# Tuning a nanobody against a Psychrobacter LysR family regulator

The starting design is a nanobody (VHH) that lays its CDR3 loop against a helical patch on a LysR family transcriptional regulator from Psychrobacter. All structures and binding effects here come from a prediction model, not from the bench.

Target sequence, possibly a single domain: MLDELIKIDIKTLRSFMAIVECQGVTAAQSRLNVTTSVISGHLTHLEDRLGMTLCHRGRAGFKLTEDGAAVYEACLSFTEAVASFQHQLHYIRQLDSVRGGHIRLCLIDQMPTLFL

Starting nanobody: QVQLQESGGGLVQPGGSLRLSCAASGLTSRINIMGWFRQAPGKEREFVAMIKTSDGSTDYADSVKGRFTISRDNGKNTVYLQMDSLKPEDTAVYYCAASKFSSSLLFRNGIINSWGQGTQVTVSS

Numbering runs sequentially along each chain, with no antibody scheme. The nanobody's Lys100, Phe101, Ser102, Ser103 and Leu106 meet a target helix carrying Glu66, Ala69, Ala70, Tyr72 and Glu73. Its Leu105 bridges the target's Glu21 and Tyr72, and its Asn109 rests on the target's Gln23. Below, changed residues and those numbered 100 or above are the nanobody's; the partners they touch are the target's.

## Round 1: Phe101→Ser

Phe101 lies across Ala69, Ala70 and Glu73. Swapping it for serine is predicted to weaken binding sharply, and the model cannot settle on a pose. The small alanines probably leave a flat surface that a ring covers and serine cannot.

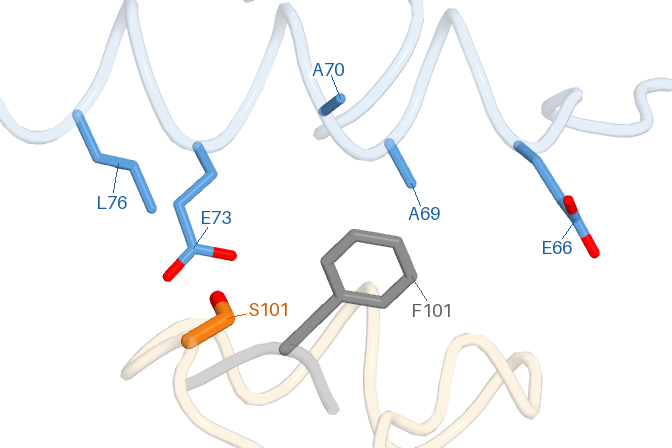
Phe101→Ser near Ala69, Ala70 and Glu73, with the old side chain gray, the new one orange and target residues blue. The close-ups each come from a single predicted structure, whose polar contacts are dashed; the text goes by what most predictions agree on, which may be fewer bonds.

## Round 2: Ser103→Asn

Ser103 hydrogen-bonds to Glu73 through its backbone. With asparagine here, the nanobody is far less likely to bind, by the model. No reliable placement emerges, perhaps because the larger side chain crowds a spot where the backbone must come close.

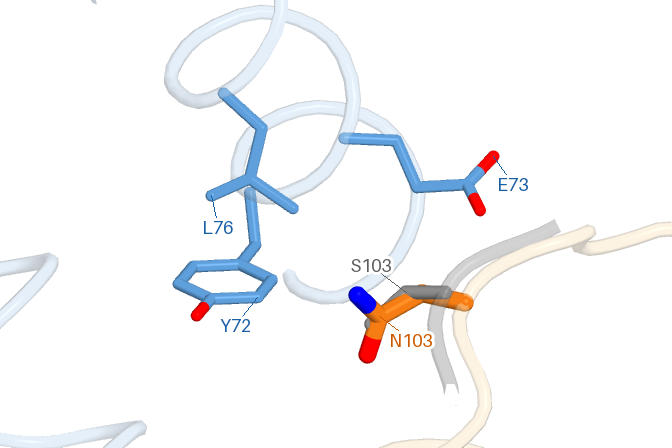
Ser103→Asn beside Tyr72, Glu73 and Leu76.

## Round 3: Phe101→Trp, Asn109→Asp and Asn113→Leu

Phe101 covers the alanine patch, Asn109 leans on Gln23, and Asn113 grazes Glu66. Together the changes are predicted to weaken binding greatly, leaving the pose uncertain. An oversized ring or an added negative charge near an acidic surface could be responsible, but the effects cannot be separated.

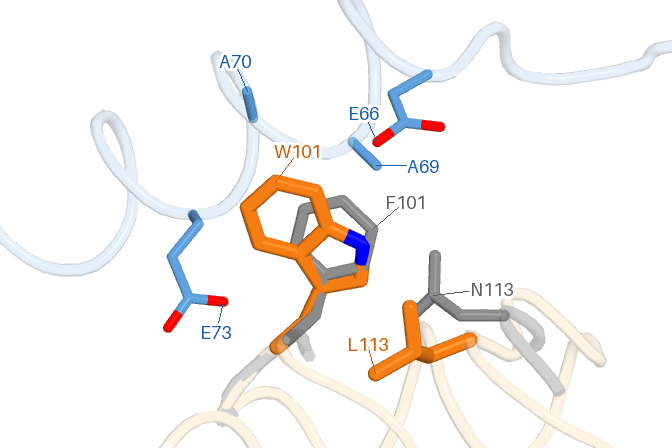
Phe101→Trp and Asn113→Leu with Glu66, Ala69, Ala70 and Glu73.

## Round 4: Leu106→Thr

Leu106 nestles against Ala69, Tyr72 and Glu73. By the model, the threonine version is less likely to bind, and it has no dependable pose. A shorter, more polar side chain presumably fills this nonpolar space poorly. The starting design remains the best so far.

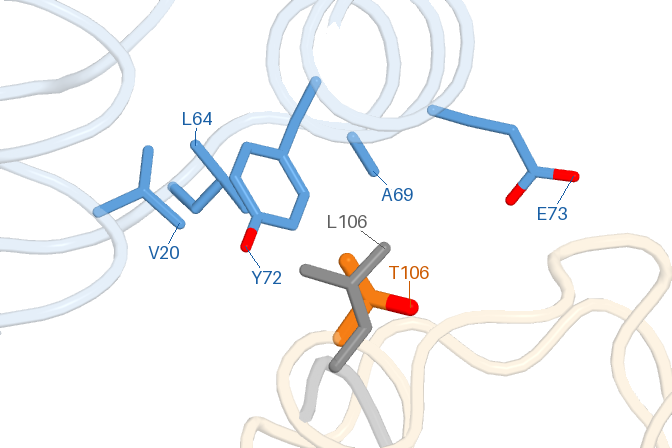
Leu106→Thr among Val20, Leu64, Ala69, Tyr72 and Glu73.

## Round 5: Ser103→Ala

This removes the hydroxyl from Ser103, whose backbone bonds to Glu73. The change is predicted to strengthen binding, making this the best design so far. Ala103 keeps the backbone hydrogen bond. Given the asparagine result, the position seems to suit something small and nonpolar.

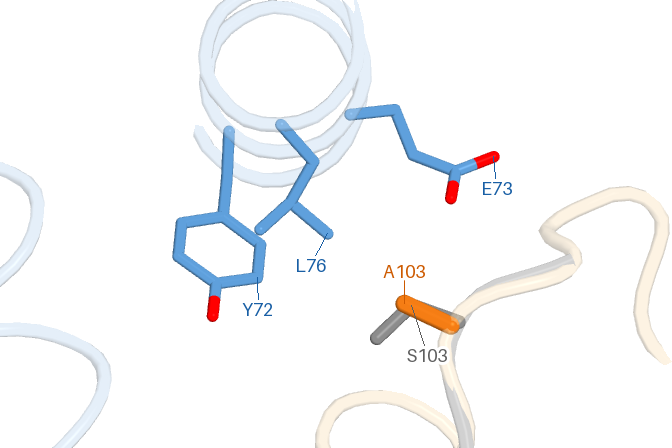
Ser103→Ala next to Tyr72, Glu73 and Leu76.

## Round 6: Lys100→Tyr and Phe101→Lys

Lys100 forms a salt bridge with Glu66, while Phe101 sits on Ala69, Ala70 and Glu73. Predicted binding weakens drastically, and the pair is dropped. The model offers no trustworthy pose. Losing the ring at 101 would echo round 1, though losing the salt bridge may also contribute.

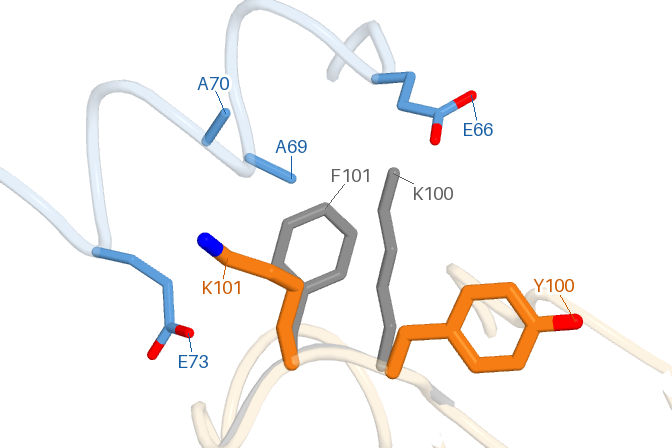
Lys100→Tyr and Phe101→Lys, overlaid on the earlier design's pose, near Glu66, Ala69, Ala70 and Glu73.

## Round 7: Ile111→Gly

Ile111 only brushes Leu64 and Ala69. Glycine makes the design much less likely to bind, by the model, with no convincing placement. Such light contacts hardly explain the drop. The side chain may brace CDR3, which glycine would leave floppier.

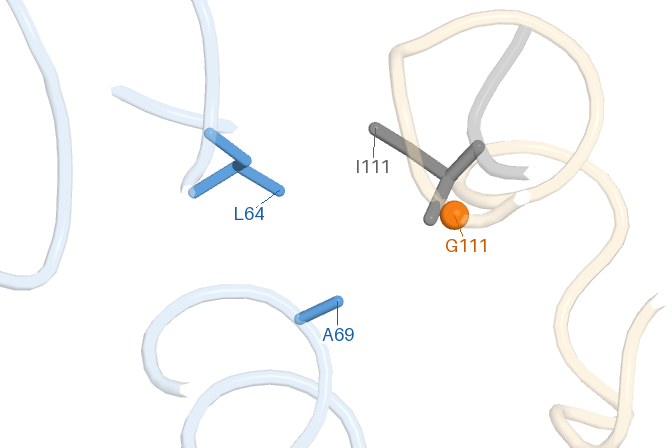
Ile111→Gly opposite Leu64 and Ala69.

## Round 8: Leu105→Ser

In the best design so far, Leu105 presses on Val20, Glu21 and Tyr72. Serine is predicted to weaken binding severely, and the pose becomes unclear. It is probably too short and polar to cover this surface between target helices.

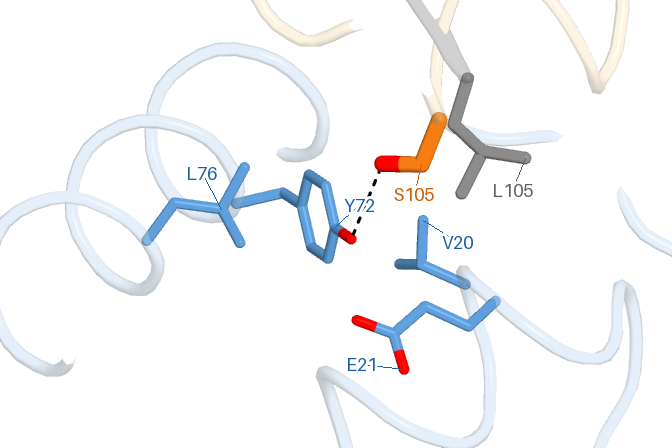
Leu105→Ser near Val20, Glu21, Tyr72 and Leu76.

## Round 9: Ala103→Ser and Asn113→Asp

Ala103 holds the backbone bond to Glu73, and Asn113 just reaches Glu66. The pair is predicted to weaken binding, so the round 5 design stands. Ser103 now only skims Tyr72, Glu73 and Leu76, while Asp113 puts a negative charge near Glu66. Undoing the alanine and adding repulsion may both cost something.

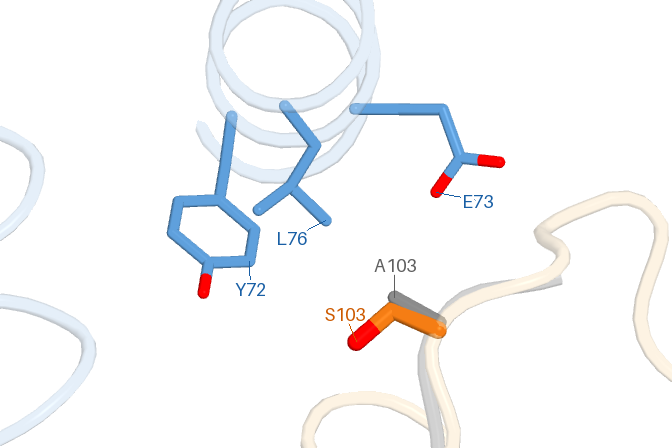
Ala103→Ser with Tyr72, Glu73 and Leu76.

## Round 10: Asn32→Arg and Ile111→Phe

Asn32, in CDR1, has no lasting target contact, and Ile111 lightly touches Leu64 and Ala69. This variant is more likely to bind, by the model, and both changes carry forward.

Phe111 spreads over Leu64, Thr65, Glu66 and Ala69, while Arg32 stays off the target. Ala103 gains packing on Tyr72 and Asn113 a hydrogen bond to Glu66, although Leu105 leaves Val20 and Leu106 leaves Glu73. A ring filling spare room is the likelier explanation, but neither change is tested alone.

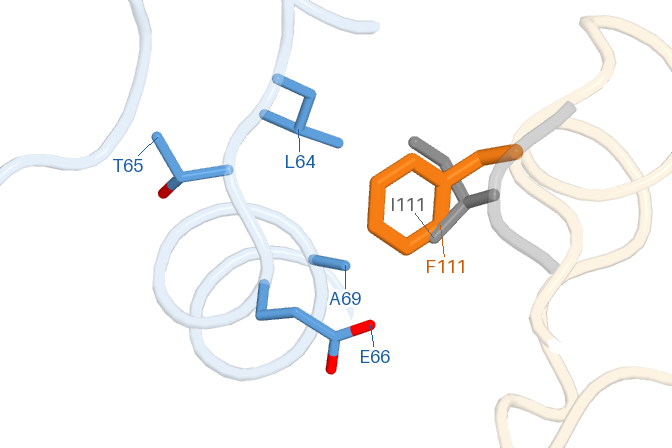
Ile111→Phe beside Leu64, Thr65, Glu66 and Ala69.

## Round 11: Asn109→Met

Asn109 now rests against Gln23 and hydrogen-bonds to it. Methionine leaves predicted binding essentially unchanged and is not adopted. Met109 makes only glancing contact with Gln23 and Phe62, and the bond from Asn113 to Glu66 disappears. Those hydrogen bonds appear dispensable.

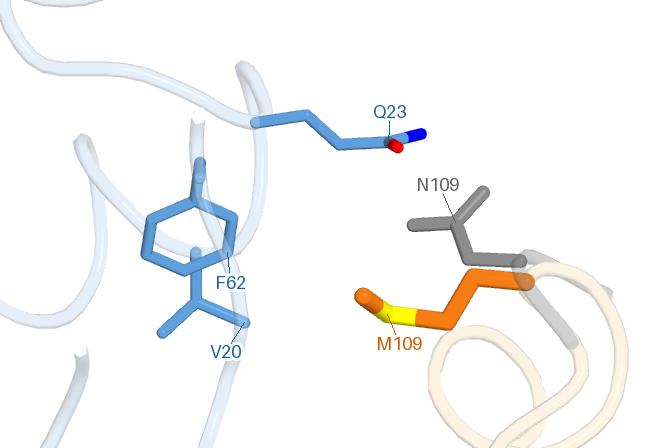
Asn109→Met near Val20, Gln23 and Phe62.

## Round 12: Phe101→Tyr and Asn109→Met

Phe101 still covers Ala69, Ala70 and Glu73, and Asn109 still bonds to Gln23. Changing both is predicted to strengthen binding, giving a new best design so far.

Tyr101 keeps the ring's contacts, Met109 settles on Leu64, and Leu105 regains Val20. Glu66 loses its salt bridge with Lys100 and its hydrogen bond with Asn113. Since methionine alone was neutral, the gain points to tyrosine, at least alongside Met109. Its hydroxyl may suit the acidic surroundings.

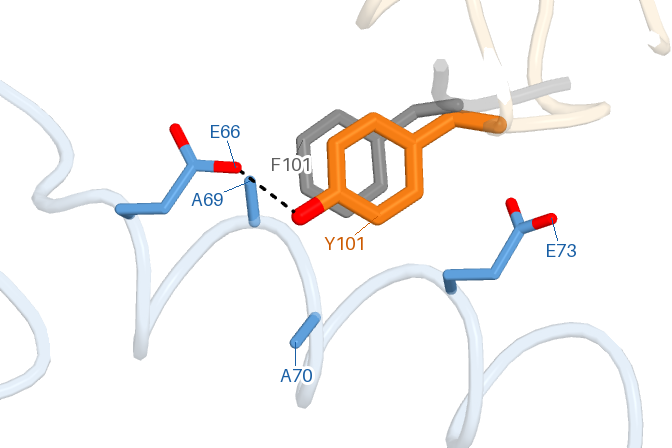
Phe101→Tyr over Glu66, Ala69, Ala70 and Glu73.

## Round 13: Tyr101→Phe and Leu105→Phe

Tyr101 occupies the alanine patch, and Leu105 touches Val20 and Glu21. The model rates the double change less likely to bind, so it is set aside.

Phe101 covers the same patch, and Phe105 also reaches Tyr72. Lys100 and Asn113 reconnect with Glu66, while Met109 comes off Leu64. Giving up the tyrosine could account for the decline, so the ring at 105 is hard to judge.

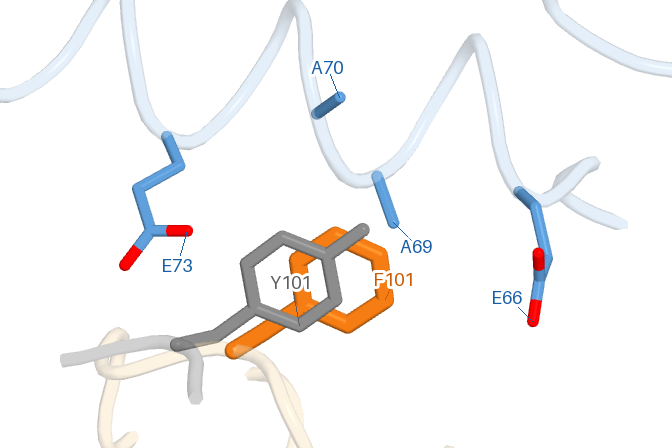
Tyr101→Phe against Glu66, Ala69, Ala70 and Glu73.

## Round 14: Thr28→Ile, Thr53→Leu and Asn113→Ile

These residues lie in CDR1, CDR2 and CDR3 respectively, and none consistently touches the target in the best design so far. The combination is predicted to strengthen binding and is kept. The new side chains make no steady contact either, so the interface does not explain the gain. An effect on loop shape is possible.

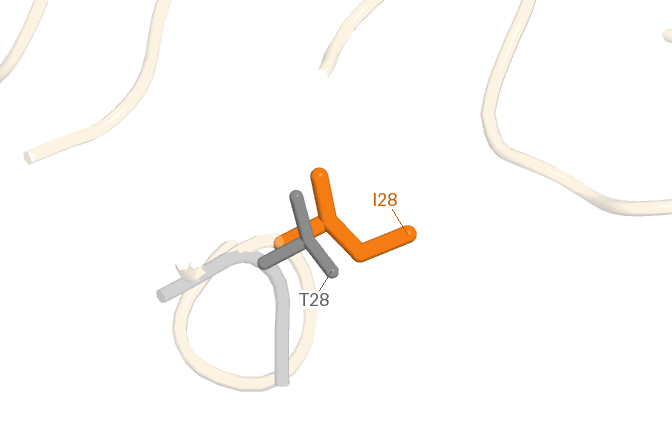
Thr28→Ile, with no target residue close enough to draw.

## Round 15: Leu105→Ile and Met109→Asn

Leu105 now contacts Val20, Glu21 and Tyr72, and Met109 lies on Leu64. Predicted binding weakens, and neither change is retained. Ile105 has the same partners as leucine, whereas Asn109 gives up Leu64 and merely grazes Gln23. Either that lost packing or isoleucine's different branching could be the cause.

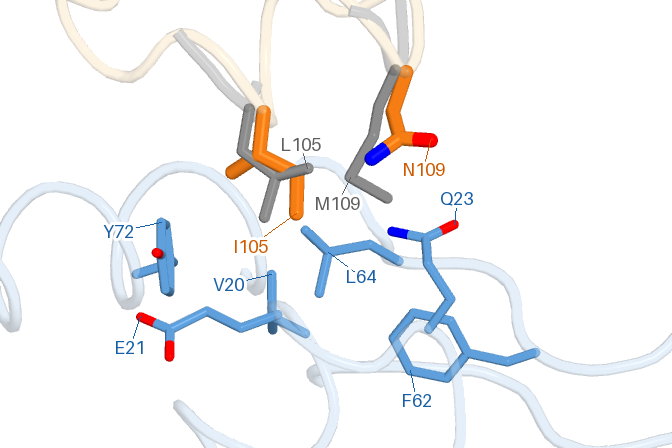
Leu105→Ile and Met109→Asn among Val20, Glu21, Gln23, Phe62, Leu64 and Tyr72.

## What this target wants

The best design overall comes from round 14: QVQLQESGGGLVQPGGSLRLSCAASGLISRIRIMGWFRQAPGKEREFVAMIKLSDGSTDYADSVKGRFTISRDNGKNTVYLQMDSLKPEDTAVYYCAASKYSASLLFRMGFIISWGQGTQVTVSS

It carries Thr28→Ile, Asn32→Arg, Thr53→Leu, Phe101→Tyr, Ser103→Ala, Asn109→Met, Ile111→Phe and Asn113→Ile. By the model, it is far more likely to bind than the starting design, and its interface is predicted with confidence.

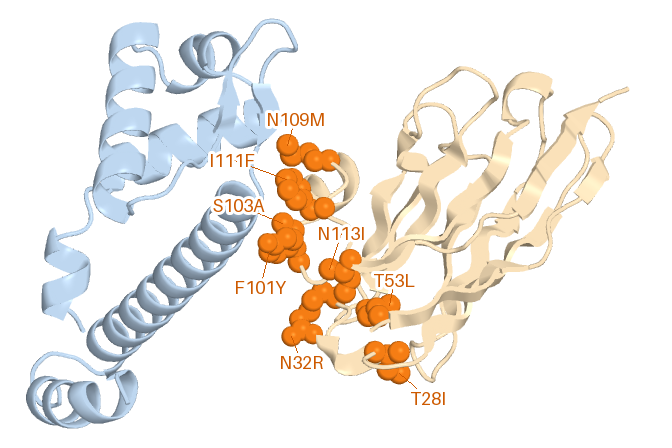
The final complex, with the target pale blue, the nanobody pale orange and side chains that differ from the start as orange spheres.

The predictions favor a largely nonpolar CDR3 face with well-placed hydrogen bonds. Position 101 wants an aromatic ring over the target's Ala69 and Ala70, preferably tyrosine, which also hydrogen-bonds to Glu66 in the final model. Ser102, never varied, and the backbone of a small Ala103 hold the target's Glu73. Leucines at 105 and 106 flank its Tyr72, reaching Val20 and Glu21 on one side and Ala69 on the other. Phe111 covers Leu64 through Glu66 and Ala69, while the more tolerant position 109 adds methionine packing on Leu64.

The predictions argue against small polar residues at 101, 105 or 106, asparagine at 103, and glycine at 111. Added negative charge near the target's glutamates also looks unhelpful, though it was only tried alongside other changes. The salt bridge from Lys100 to Glu66 appears optional.